The starting design is an 80-residue helical minibinder set against a Crp/Fnr family transcriptional regulator from Amycolatopsis. Nothing here was tested at the bench: the structures and all effects on binding are computed.

Target sequence: MNHGPTWRDPVPESEPGAFWATLSLDDRRAMSAAGTPRSVPRAAEICRQGRPSSTVHLLCTGSAEVFRQDADGIRTILARRRPGQLIGEMSAVDGSPASATVRTLSASVFLVLPAARFVELCHARPGITWTVLRTAVARLRDSDDQRQQYRLDVRKRTILCLLSIAEDARSEDTHSRVPVTLTQQQLADMVPASLPSVTRILEDLRDVGALHTGRGRMVIETDRLRSLVRPGS

Starting design: MEKELDELLALPGMSPKVVFELLKLLMDFIKEQKNGFNKKAEKRVAKFLKASIKERRKNPGMSDKEIIKLFRKFYKKYLQ

In silico complex, binder last:
């Protein structure tokens, strides 16, 4: 990367208030010099809950989803990662296992730093450390709002995807109940969304009688699904 | 809390080593919050920060080791 007057910011469309956008120019240049750009395909894991992270990823383009599974096996969708946000920084700072899994939702480009290199930068440049701290605090304050907003958006898209699948599979003999051969992973790819997001949404839809599921098979209650996405008040 | 965090970070003696230790302590607290970062947790962090600011202003010549020890003491008092 070029650090002179012609330096190109690897995250030109950073989210306002994200880690990258709140760094000074000099600190952004230092991080750019320390990291390596990497293209990552859709559906790739950047880090996994319970595993230590050997790298820190700065999302430059694309998107990723954050989720975790608790001790009871219940998956919780926490957030989406957008350009300018870090992944793996908490594990890098204290050596602890990752608290959540992060998986790309689209083809993405990351600036990738070895964890030790990132820690060296924090020790050498207090502005980087301060920005990590500030953005981590801000992220946690917004986590309940962000989680609710993300889940509602993914839920609507999943329902619309199921309705489209049901219409394609509809026949004269399948009135409002449409059986389809569809795995949860296939649905996740089609929405698109992560498997944990889709799994949670399908549980909720089963609870309200909008579908029934088994291994690789679903029966879609089309009238019930339509009522869930009808324009609200 | 952000006001207190900014105020603490602006004090003399907040070397990169000291700031990094503060980051580690606050991340440990944040990871332990079962129900996310609620108002009770925020008040406890604010108390930790305010106490740290007050003590640092009383003792502006503290070494890195002394500041880190202070942060660990107040972590135990307010955040554990």

The binder's second helix lays Phe20, Leu23, Met27 and Ile30 along a largely nonpolar, helical surface of the target. Its first helix adds Leu5 and Leu9, while its Glu2, Asp6, Lys31 and Glu42 form salt bridges. Each step changes the parent, the best design so far.

Which way does affinity for the target move with Glu2Arg?

Prediction: Downward. Binder Glu2, in the first helix, pairs with target Arg141. Arginine gives up that salt bridge and sits near target Arg134, where like charges probably repel. The parent stays.

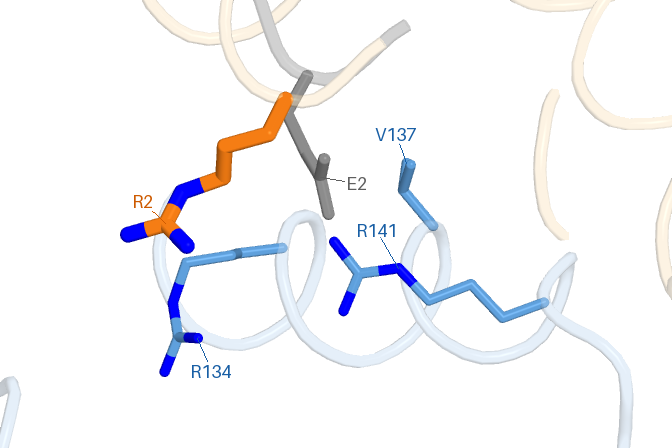
Glu2Arg beside target Arg134, Val137 and Arg141, with the old side chain gray, the new one orange and target residues blue. Here and below, any dashes link polar atoms that lie close in one sampled model; a bond that most other predictions lack is treated as absent in the text.

Would you expect Met27Phe to loosen the binder's hold?

Prediction: No, it tightens it. In the second helix, methionine rests on target Met90 and Val93. Phenylalanine keeps both and reaches target Glu89, Val132 and Ala136, suggesting that the broad ring fills this site better. This variant becomes the parent.

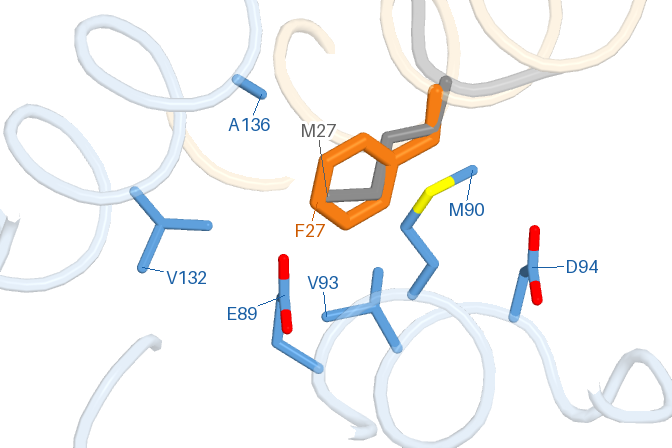
Met27Phe among target Glu89, Met90, Val93, Val132 and Ala136.

Relative to the parent, is Leu5Arg + Leu26His a tighter or a looser binder?

Prediction: Looser. Position 5 moves from target Leu133 and Arg134 to Trp130, Leu133 and Val137, while His26, in the second helix, keeps leucine's contact with target Leu133. Polar groups may suit this greasy patch poorly, though either change could be responsible. Both are dropped.

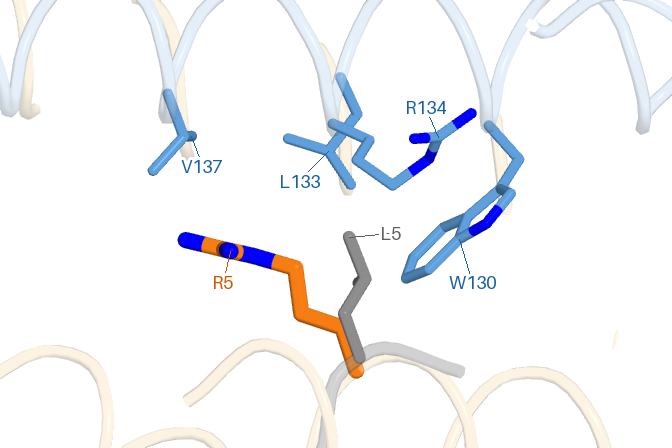
Leu5Arg with target Trp130, Leu133, Arg134 and Val137.

Should Leu5Glu be considered a gain-of-binding variant?

Prediction: No, it loses binding. Glutamate leaves target Leu133 and Arg134 for Trp130 and forms no salt bridge with the nearby arginines. With the previous step, this suggests that position 5 prefers a nonpolar side chain to either charge. Leucine stays.

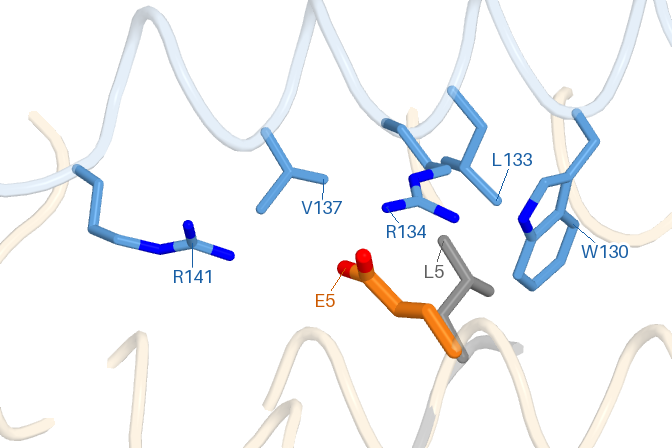
Leu5Glu with target Trp130, Leu133 and Arg134.

Will the target be bound less tightly after Pro16Ser + Asn35Tyr?

Prediction: No, about as tightly. Early in the second helix, serine trades proline's packing on target His123 and Pro126 for a hydrogen bond to the His123 backbone. Loop residue Asn35 only grazes the target, whereas tyrosine lies against target Arg68 and hydrogen-bonds to it, and its backbone bonds to target Arg147. The new bonds bring no clear net benefit, and neither change is kept.

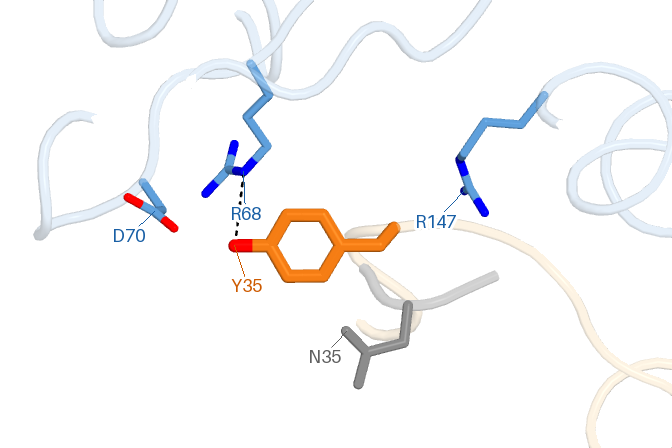
Asn35Tyr near target Arg68 and Arg147, with the old binder laid onto the new pose.

In which direction does Phe27Leu move affinity?

Prediction: Downward. Leucine still touches target Met90 and Val93 but loses Glu89, Val132 and Ala136. Being nonpolar is apparently not enough without the ring's reach. Phe27 stays.

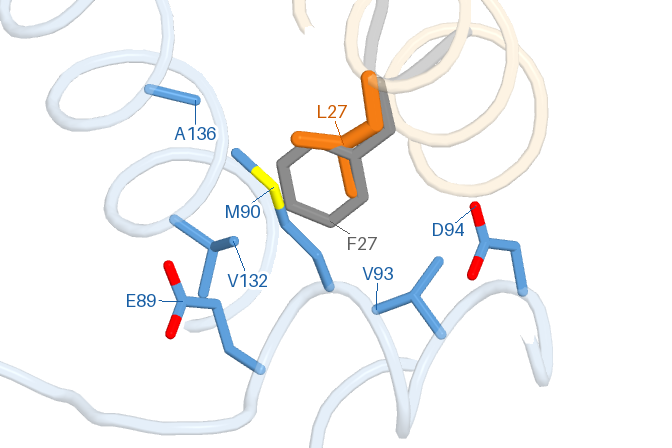
Phe27Leu among target Glu89, Met90, Val93, Val132 and Ala136.

Would Phe20Leu loosen the hold on the target?

Prediction: Yes, it loosens. Binder Phe20 nestles against target Val93, Val119, Cys122 and His123. Leucine only brushes target Val93, Cys122 and Thr129, probably leaving the site underfilled. The parent stands.

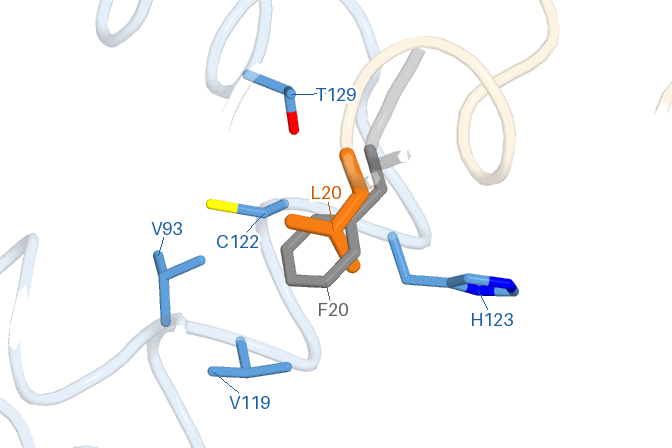
Phe20Leu among target Val93, Val119, Cys122 and His123.

Is the Leu22Ala variant a tighter or a looser binder than the parent?

Prediction: Neither; affinity roughly matches. In the second helix, Leu22 leans on target Leu133, and alanine makes no lasting contact. That touch seems dispensable, perhaps because binder Leu23 and Leu26 also cover the same residue. The change is not adopted.

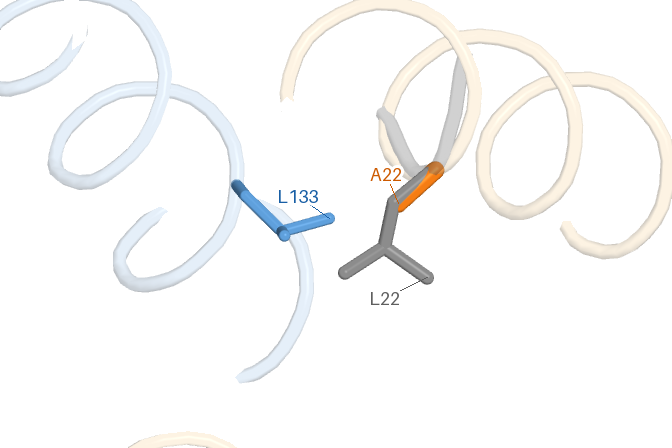
Leu22Ala beside target Leu133.

Does Phe20Tyr + Lys31Ser count as a gain of binding?

Prediction: No, it loses a great deal. Tyrosine keeps the same target neighbours as phenylalanine. Later in that helix, serine gives up lysine's salt bridge to target Asp94 and most of its contact with target Met90. The lost charge pair could matter, as could a hydroxyl in a mostly nonpolar site, and this step cannot separate them. Both are discarded.

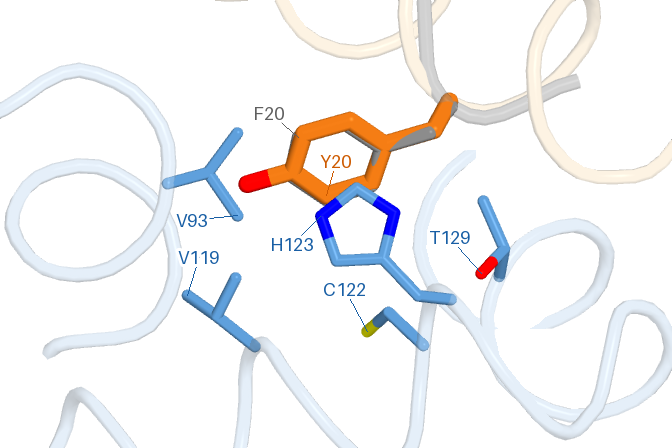
Phe20Tyr among target Val93, Val119, Cys122 and His123.

Is the target held less tightly after Phe20Ile + Phe27Met?

Prediction: Yes, far less tightly. Both rings leave their sites on either side of target Val93, and no reliable bound structure emerges, so the new contacts are unknown. Since the starting design docks with Met27 and differs from this variant only at position 20, isoleucine looks a poor substitute there. The parent stays.

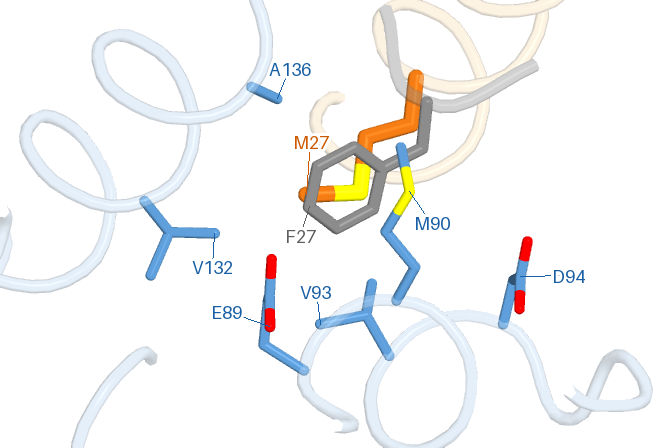
Phe27Met with target Met90, Val93, Val132 and Ala136.

Where does affinity go with Lys34Tyr?

Prediction: Nowhere; it stays about level. This loop lysine has no persistent partner, while tyrosine settles against target Arg68, Leu78 and Ser99. The contacts do not explain why the extra packing earns nothing. The change is left behind.

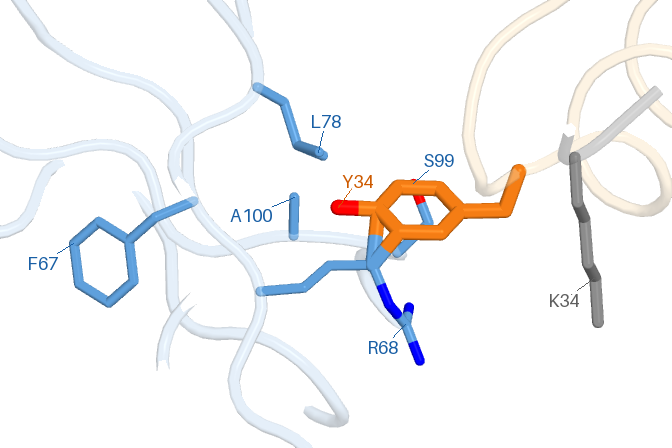
Lys34Tyr near target Arg68, Leu78 and Ser99.

Would you expect Ala41Met to weaken the binder's grip?

Prediction: No, the grip is essentially unchanged. Neither side chain at this third-helix position stays in touch with the target, so the added bulk presumably has nothing to act on. Alanine remains.

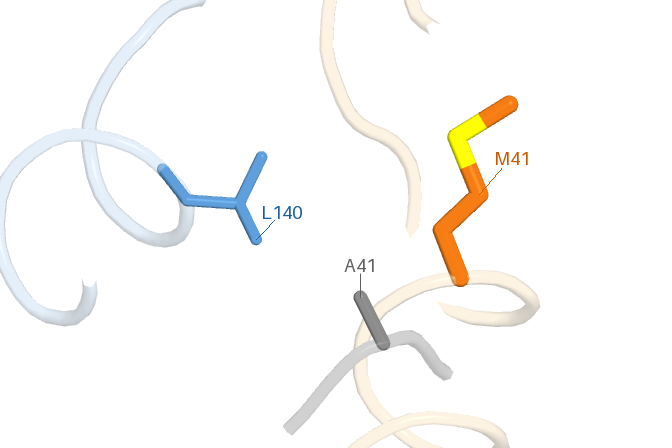
Ala41Met with target Leu140.

Compared with the parent, does Pro16Asn + Leu26Met bind more tightly or more loosely?

Prediction: More tightly. Asparagine keeps proline's contact with target Pro126 and hydrogen-bonds to target Thr129 and the backbone of Cys122 and His123. Methionine keeps leucine's contact with target Leu133 and extends to Val137. An amide satisfying exposed backbone and a flexible nonpolar chain reaching farther could each help, so the credit belongs to the pair. This is the new parent.

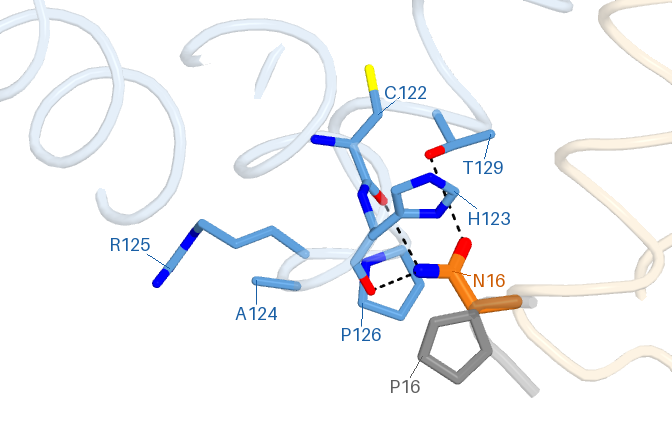
Pro16Asn beside target Cys122, His123, Pro126 and Thr129.

Should Phe27Ile + Phe29Trp be called a gain-of-binding variant?

Prediction: No, it loses binding. Isoleucine retains only target Met90 and Val93, as leucine did. Nearby in the same helix, tryptophan merely skims target Leu140, on which Phe29 rests. The result fits a preference for the ring at 27, though tryptophan may also contribute. Neither is kept.

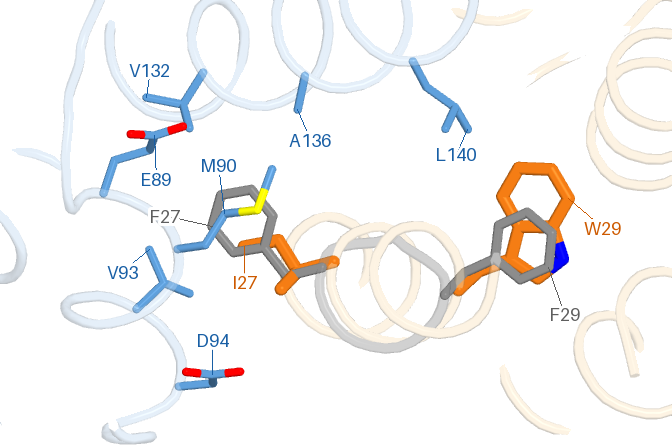
Phe27Ile + Phe29Trp with target Met90, Val93, Val132, Ala136 and Leu140.

Will binding be less tight after Leu23Tyr + Glu42Trp?

Prediction: Yes, much less tight. In the parent, Leu23 fits against target Val132 and Leu133, and Glu42, in the third helix, pairs with target Arg141. The variant has no dependable docked structure. Crowding at 23 and loss of the charge at 42 are both plausible causes. The parent is retained.

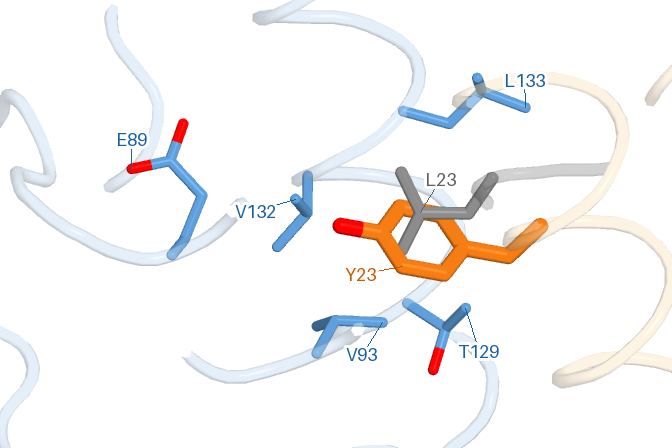
Leu23Tyr with target Val93, Val132 and Leu133.

Which way does affinity move with Lys31Arg + Phe37Arg?

Prediction: Upward. Arg31 preserves lysine's contact with target Met90, salt bridge to Asp94 and hydrogen bond to Ser96, and now also lies against Ser96. In the loop, Phe37 by now only grazes target Asp144, and Arg37 has no regular partner. Elsewhere, binder Val45 meets target Leu140. Arginine's broad charged tip may fit better at 31, but neither change is tried alone. Both are carried forward.

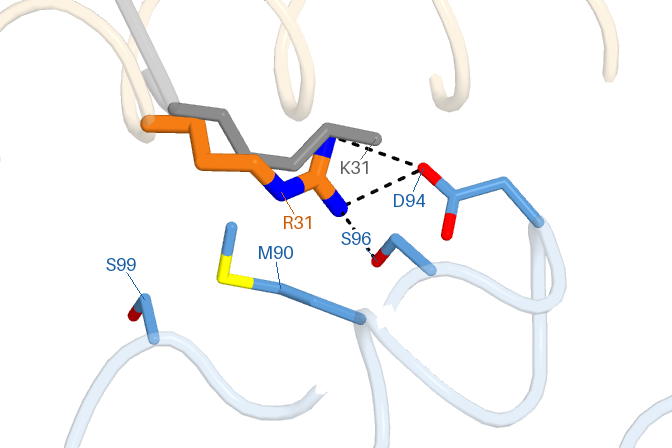
Lys31Arg beside target Met90, Asp94 and Ser96.

The best design overall carries Pro16Asn + Leu26Met + Met27Phe + Lys31Arg + Phe37Arg. It is predicted to bind far better than the start, with a confidently modelled interface.

Final design: MEKELDELLALPGMSNKVVFELLKLMFDFIREQKNGRNKKAEKRVAKFLKASIKERRKNPGMSDKEIIKLFRKFYKKYLQ

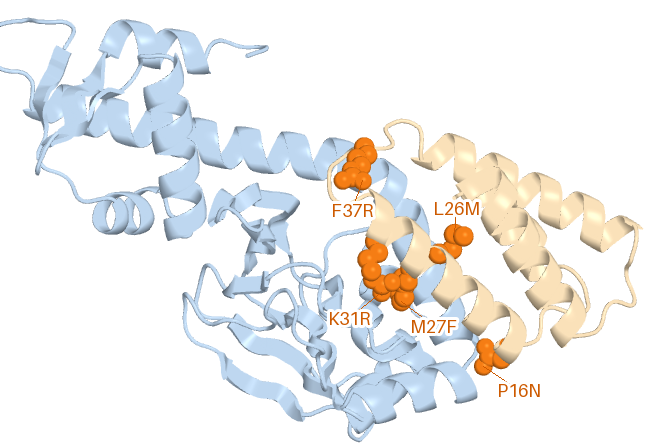
The whole final complex, with the target pale blue, the binder pale orange and side chains that differ from the start as orange spheres.

What does this target want from a binder?

The predictions favor a nonpolar core built on the second helix. Binder Phe20 faces target Val93, Cys122 and His123, and Phe27 spans target Met90, Val93, Val132 and Ala136. In the best design, Leu23 sits between the rings, while Leu5 and Met26 cover target Leu133 and Val137.

Around that core, they favor complementary polar groups: acidic binder residues, notably Glu2, toward target Arg134 and Arg141, and a positive side chain at 31 toward target Asp94. Asn16, bonding to the target backbone, also belongs to the best design, though its support comes from a paired change, as does that for Met26 and Arg31.

They disfavor aliphatic replacements for either ring, a charge at 5 and arginine at 2. Tyrosine at 20 or 23 and removal of the charge at 31 or 42 appear only in pairs that fare very poorly, so they call for caution. Trimming position 22 or enlarging 34, 35 or 41 brings little predicted change in the variants tried.